# Designing a minibinder for a DUF5004 domain-containing protein

The target is a DUF5004 domain-containing protein from Bacteroidota.

Target sequence: MKKLIFILISAAIFFSGCKKSEEEDKYNPSTDGLIGSWLSKGDNVAELLRVYFQVDSITAVFHENNTYNVVSYSGGTPTNYNGTFVQTKPTSGTIWTIKLLQSAPTSVTSEGIFEITGKTPNFLLTYEVVQTEPNIGATPPTPEAGFGSSNGGLLAMMNVQKFVYVPK

Starting binder: MAFSEESLEEFAELFNELKELYKGEKNEEAFERVYEKIIELEERYANDEQYAILLKVFLSILKKLLKKL

In silico complex, binder last:
């Protein structure tokens, strides 16, 4: 029998940060949003994931073709997640919305918000998503209510995930 | 791992009850009902690691709500 994991994890993933790129990194958060490579380790991993799902680190890669790859590590064991995403720049403020369509390992839809802060070369991604399909009663956060607002504030900051940008 | 349709409805209902407790004022009857449901589900899904983790999260949330009394 297939069993569906409550997918607070599925949206946040990790890539090893020491990559040399022959191309200059042209990342611009105001135009690119999530596009690029991101790493979460230690206290940057959301409390929900770190404490209850024992996730040690996460890499996330968001491609210009709107596909993503996410790898979570728990005790050295990787779990790989893949899918597509749509990000939407806000008309006001700095908080974007995102919808993710995970295709592997199982079909999961997630929705939420993110914000990128900092400046070259040090960017911080703050990110909060919930699974909306299959429906487990989770309510996504909104840009207006801000971080900590998923599920009407029930989880507070436990569902807020942070990443540092990984230059090419 | 996928939840069955029945288990999805059970967890969604429980999650909604937790959200209502968070939004509302103190309601001891509602807290007891949610606690009893969590314990019932823990017994029912005792051999399912993913359900067990989710129920520990719900129980932790409920305990935090009780501390706001």
């Amino acid at each position: 029998m297939k069993k569906l994991i409550f997918i607070l994890i599925s949206a946040a993933i990790f890539f090893s940060g020491c990559k040399k790129s022959e191309e200059e990194d042209k990342y611009n958060p105001s135009t690119d949003g999530l596009i690029g490579s991101w790493l979460s380790k230690g206290d940057n991993v959301a409390e929900l994931l770190r404490v209850y799902f024992q996730v040690d680190s996460i890499t996330a890669v968001f491609h210009e073709n709107n596909t993503y790859n996410v790898v979570s590590y728990s005790g050295g064991t990787p779990t790989n997640y893949n899918g597509t995403f749509v990000q939407t720049k806000p008309t006001s403020g700095t908080i974007w919305t995102i919808k993710l369509l995970q295709s592997a390992p199982t079909s999961v839809t997630s929705e939420g918000i993110f914000e990128i802060t900092g400046k070259t070369p040090n960017f911080l991604l703050t990110y909060e998503v919930v699974q909306t399909e299959p429906n487990i009663g989770a309510t996504p956060p909104t840009p207006e209510a801000g971080f900590g607002s998923s599920n009407g504030g029930l989880l507070a900051m436990m569902n807020v995930q942070k990443f540092v940008y990984v230059p090419k | 791992m996928a939840f069955s349709e029945e288990s999805l409805e059970e967890f969604a209902e429980l999650f909604n009850e937790l959200k209502e407790l968070y939004k509302g004022e103190k309601n001891e009857e509602a807290f007891e009902r949610v606690y009893e449901k969590i314990i019932e589900l823990e017994e029912r899904y005792a051999n399912d690691e993913q359900y067990a983790i989710l129920l520990k999260v719900f129980l932790s949330i409920l305990k935090k709500l009780l501390k706001k009394l």

All structures and effects of sequence changes described here are computed predictions, not measurements.

## Trial 1

What do A2S, F15Y, K19L and Q50N together mean for binding? Predicted binding is reduced relative to the baseline, the best design so far.

The variant has no reliable modelled placement. In the baseline, binder Phe15 rests against target Gly137, Ala138, Asn151 and Leu154, while binder Lys19 hydrogen-bonds to the target's Gly137 backbone and Thr139. Leucine's side chain cannot form those bonds, which may matter, but no edit can be singled out.

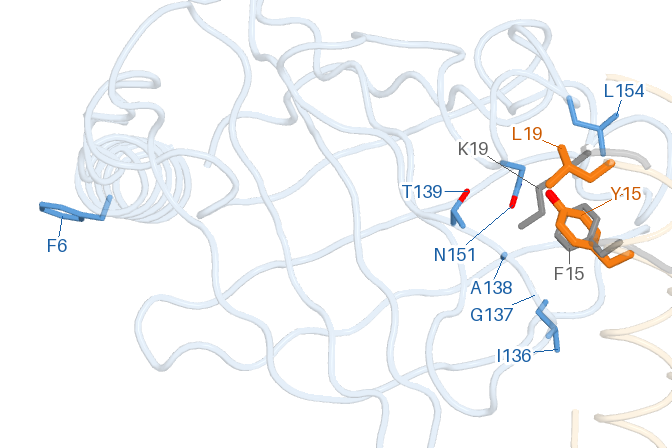
F15Y and K19L near target Gly137, Thr139 and Asn151, with old side chains gray, new ones orange and target residues blue. Here and below, any dashes link polar atoms that lie close in one sampled model; the text counts only contacts that most of the models share.

## Trial 2

Do M1R, F3W, N16E and D48S make a better, worse or equivalent binder? A worse one, by prediction.

Again the binding arrangement is uncertain. Of the replaced residues, only Phe3 has substantial contact, with target Leu4 and Ile136. Tryptophan might crowd that spot, though the other edits could equally be responsible.

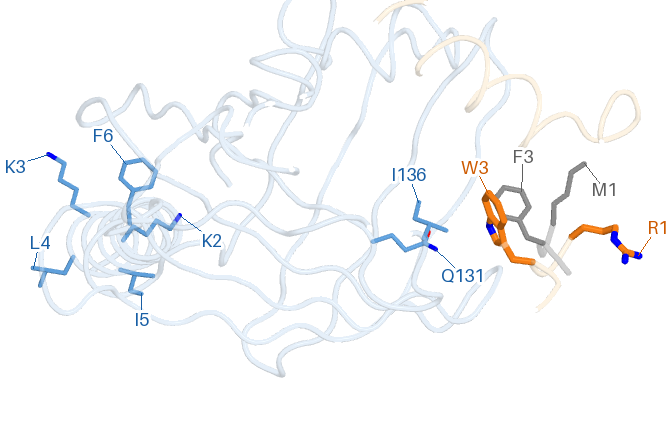
F3W and M1R near target Lys2, Leu4 and Ile136.

## Trial 3

Which binds more strongly, I53D or the baseline? Neither; they look equivalent in the prediction.

Ile53, on the binder's third helix, lies against target Tyr52 and Phe53. Aspartate only brushes Phe53. Since a short, charged side chain is tolerated, this nonpolar contact seems dispensable.

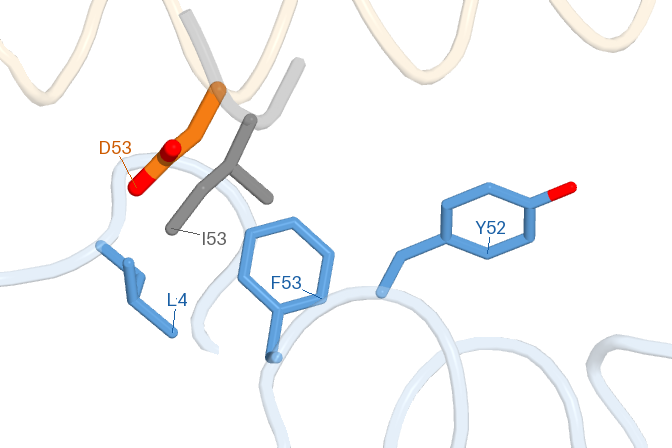
I53D near target Tyr52 and Phe53.

## Trial 4

How does predicted affinity change with F15I? It holds steady.

Phe15, on the binder's first helix, covers target Gly137, Ala138, Asn151 and Leu154. Isoleucine merely grazes target Ile136, Gly137 and Asn151. The aromatic ring is apparently not essential against these loops.

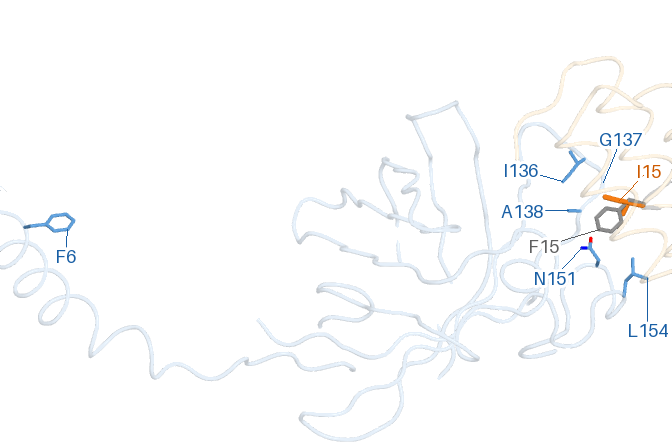
F15I near target Ile136, Gly137 and Asn151.

## Trial 5

What is the consequence of F15L for binding? Predicted binding is enhanced, and the edit enters the baseline.

Leucine keeps phenylalanine's packing against target Gly137 and Ala138, and binder Phe11 now settles against target Ile136. Leucine branches farther from the backbone than isoleucine and generally suits helices better, so it may fit this loop more comfortably than either isoleucine or a ring.

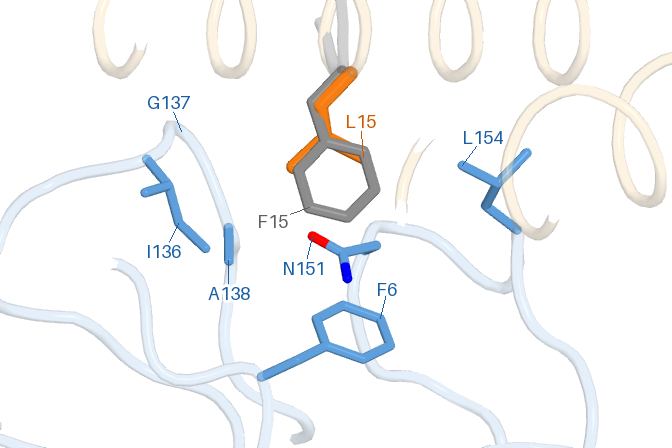
F15L near target Ile136, Gly137 and Ala138.

## Trial 6

Is K56Q a better, worse or equivalent binder? It is predicted to be far better and becomes the baseline.

The edit removes a positive charge from the binder's third helix. Yet lysine and glutamine both make only glancing contact with target Tyr52, so the contacts do not explain the gain.

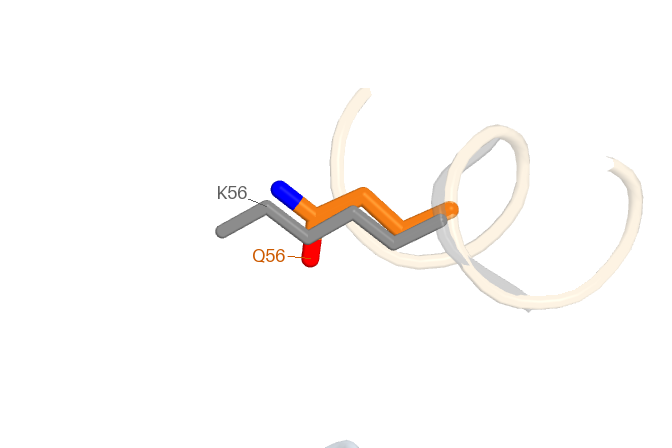
K56Q, with no target residue close enough to be drawn.

## Trial 7

Which binds more strongly, the baseline or a variant with F11I, N16T, Y22R and I53W? The baseline, by a wide predicted margin.

No dependable complex emerges. The edits disturb binder Phe11 against target Ile136, binder Tyr22 against target Gly153 and Leu154, and binder Ile53 against target Tyr52 and Phe53. Isoleucine and threonine also branch close to the backbone and could weaken the first helix. These possible causes cannot be separated.

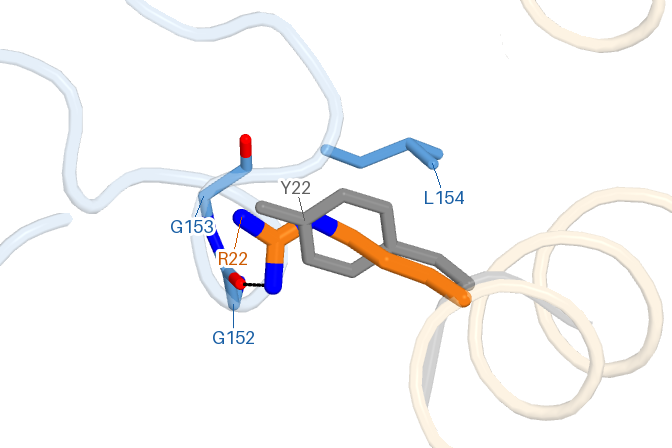
Y22R near target Gly152, Gly153 and Leu154.

## Trial 8

What happens to predicted affinity with F11L, Q56K, S60D and I61V? It rises, and all four edits carry forward.

Binder Asp60 keeps serine's hydrogen bond to target Tyr52 and also packs against it; a carboxylate is a good acceptor for a tyrosine hydroxyl. The restored Lys56 now leans on that ring too. Meanwhile, binder Leu11 has only slight contact with target Ile136, and binder Val61 keeps target Leu154 but gives up Leu155.

Closer engagement of Tyr52 may account for the gain, though no edit is isolated. Glutamine at binder position 56 is evidently unnecessary in this combination.

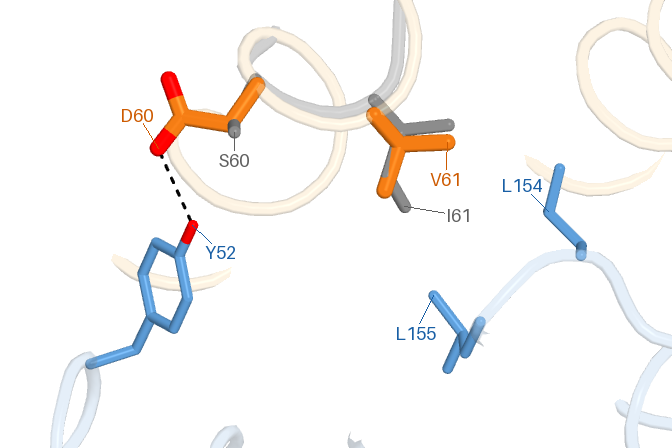
I61V and S60D near target Tyr52, Leu154 and Leu155.

## Trial 9

What does L65M do to binding? Predicted binding is essentially unaltered, so Leu65 stays.

Near the end of the binder's third helix, leucine and methionine both just reach target Leu154, consistent with their similar size and nonpolar character. Elsewhere, binder Leu11 gains packing against target Ile136 and binder Tyr22 hydrogen-bonds to the target's Gly153 backbone, without a clear benefit.

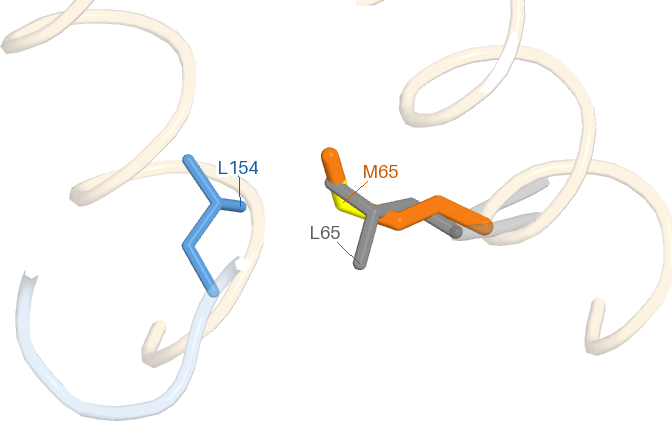
L65M near target Leu154.

## Trial 10

Does L65Y give a better, worse or equivalent binder? A worse one is predicted.

Tyrosine loses leucine's light contact with target Leu154, and binder Tyr22 no longer rests on target Gly153. The bulky, rigid ring may fit poorly here and unsettle nearby packing.

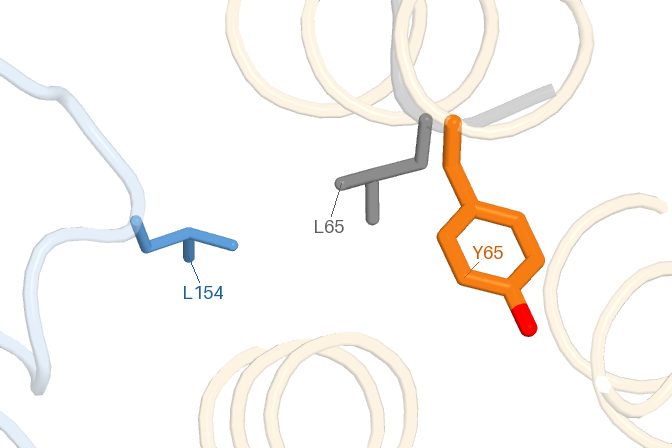
L65Y near target Leu154.

## Trial 11

Does K19R or the baseline bind more strongly? The prediction favors the baseline.

Binder Lys19 hydrogen-bonds to the target's Gly137 backbone and lies against Asn151. Arginine keeps both, adds a hydrogen bond to Asn151 and reaches target Leu154. The contacts therefore leave the decline unexplained: more of them need not mean a better design.

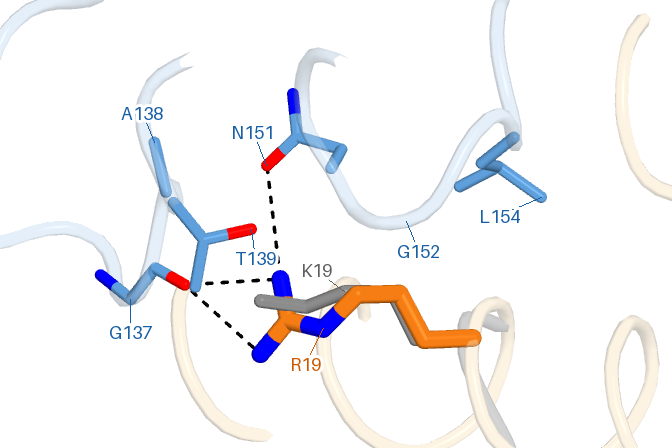
K19R near target Gly137, Asn151 and Leu154.

## Trial 12

How does predicted affinity respond to I53M, L54F, K56I and D60G? It falls sharply.

The binder shifts on the target. Its Gly60 loses aspartate's hydrogen bond and most contact with target Tyr52, although Ile56 still meets that ring. Binder Met53 trades target Tyr52 for Ile5, binder Phe54 moves from target Phe53 to Ile136, and binder Leu15 leaves target Gly137.

New contacts, including a salt bridge from binder Lys64 to target Glu47, do not compensate. A looser hold on Tyr52 and glycine's poor fit in helices are plausible causes, but the edits are not tested separately.

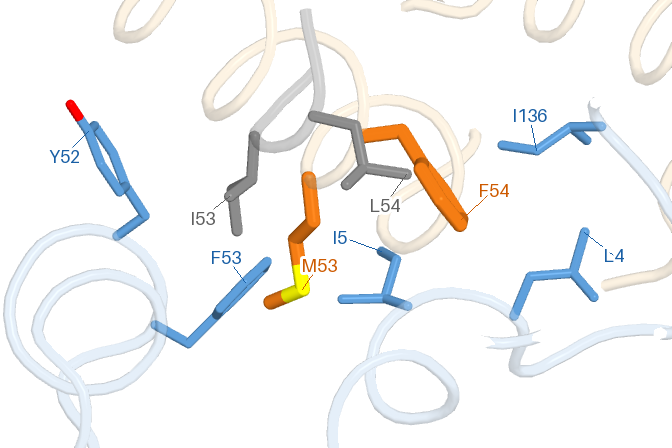
I53M and L54F near target Ile5, Tyr52, Phe53 and Ile136.

## Trial 13

What follows for binding from V57P? Predicted binding is greatly reduced.

Binder Val57 nestles against target Leu48 and Tyr52; with proline, the binder cannot be placed with confidence. Proline lacks the backbone NH needed for helical hydrogen bonding, so it probably distorts the third helix where it meets the target.

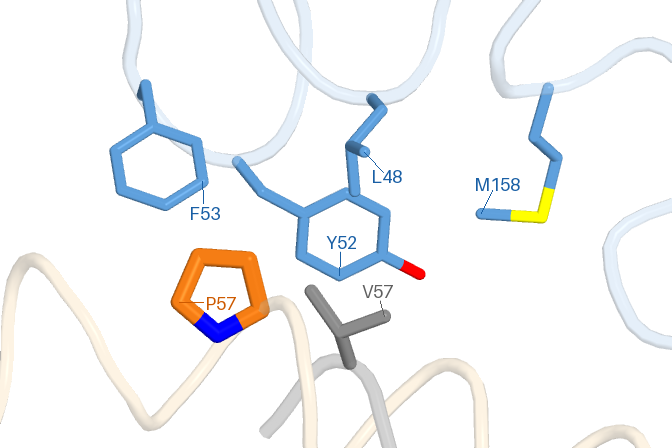
V57P laid onto the earlier design's pose, near target Leu48 and Tyr52.

## Trial 14

Is L65A better, worse or equivalent as a binder? It is predicted to be worse.

Alanine makes no lasting contact with target Leu154. The gains at binder Leu11 and Tyr22 seen with L65M recur, so they cannot by themselves ensure improvement. With methionine tolerated and both tyrosine and alanine disfavored, position 65 seems to need a medium-sized nonpolar side chain.

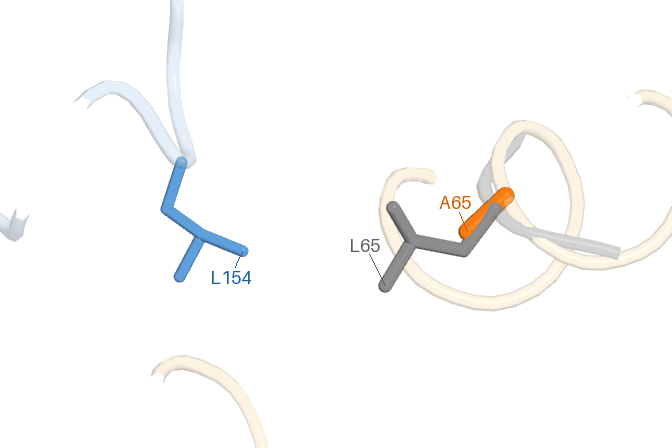
L65A near target Leu154.

## Trial 15

Which is the stronger binder, L54I or the baseline? They are predicted to be about equal, so Leu54 remains.

Binder Leu54 packs against target Phe53, whereas isoleucine only skims it. Close packing at this spot appears not to be critical.

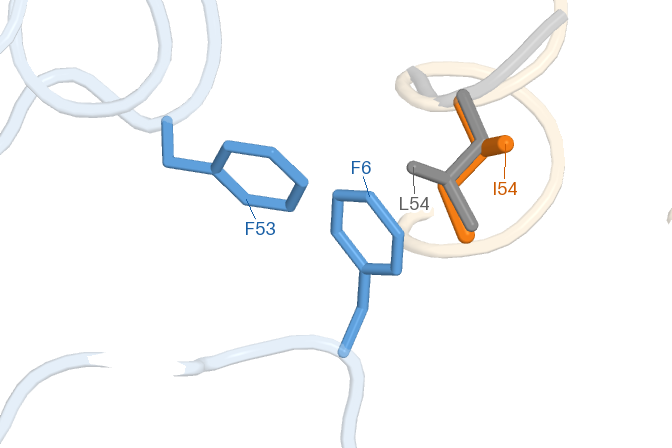
L54I near target Phe53.

## Trial 16

Where does predicted affinity go with K56R? It stays about level, and Lys56 is kept.

At binder position 56, lysine and arginine both lie against target Tyr52. Each offers a long, flexible chain and a positive charge, which may make them interchangeable beside this ring.

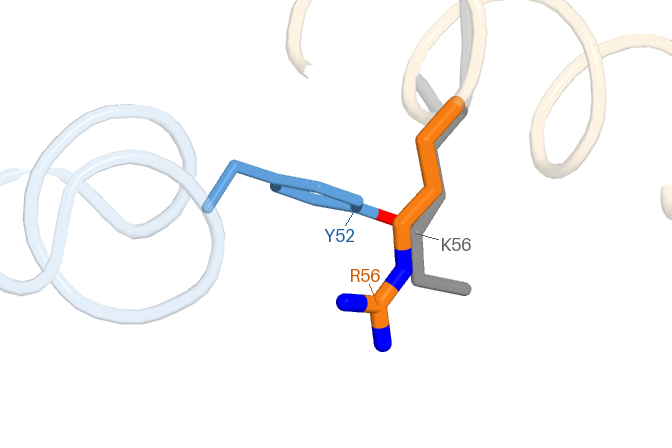
K56R near target Tyr52.

## The resulting design

The best design is the one from trial 8, which differs from the start by F11L, F15L, S60D and I61V. It is predicted to bind far better than the start, with a confidently modelled interface.

Final binder: MAFSEESLEELAELLNELKELYKGEKNEEAFERVYEKIIELEERYANDEQYAILLKVFLDVLKKLLKKL

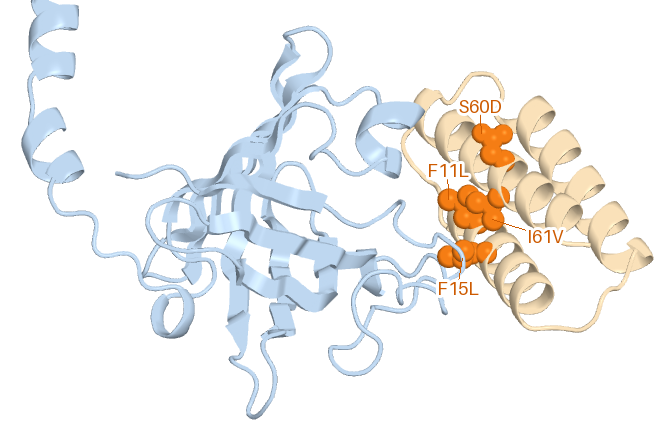
The whole final complex, with the target pale blue, the binder pale orange and side chains that differ from the start as orange spheres.

## What this target wants from a binder

The predictions favor two helices with mostly nonpolar contact faces. The binder's first helix follows the target's loops: Leu8 meets target Pro134, Ala12 meets target Ile136, and Leu15 covers target Gly137, Ala138 and Asn151. Binder Leu18 and Tyr22 rest against target Leu154, though Leu8, Ala12 and Leu18 are never varied. Leucine is preferred to phenylalanine or isoleucine at binder position 15, and lysine to arginine at position 19, which bonds to the target's Gly137 backbone.

The binder's third helix gathers around target Tyr52. The favored arrangement has nonpolar Val57 against target Leu48 and Tyr52, a hydrogen-bonding residue such as Asp60, and lysine or arginine at position 56, where glutamine also does well in an earlier baseline. Binder Val61 packs against target Leu154, and position 65, at the edge of that contact, suits leucine or methionine. Binder positions 53 and 54 tolerate looser contact with target Phe53.

The predictions argue against proline at binder position 57 and against tyrosine or alanine at 65. More tentatively, since these edits come only in groups, they discourage giving up the hydrogen bonds at binder positions 19 and 60 or replacing Tyr22 with arginine.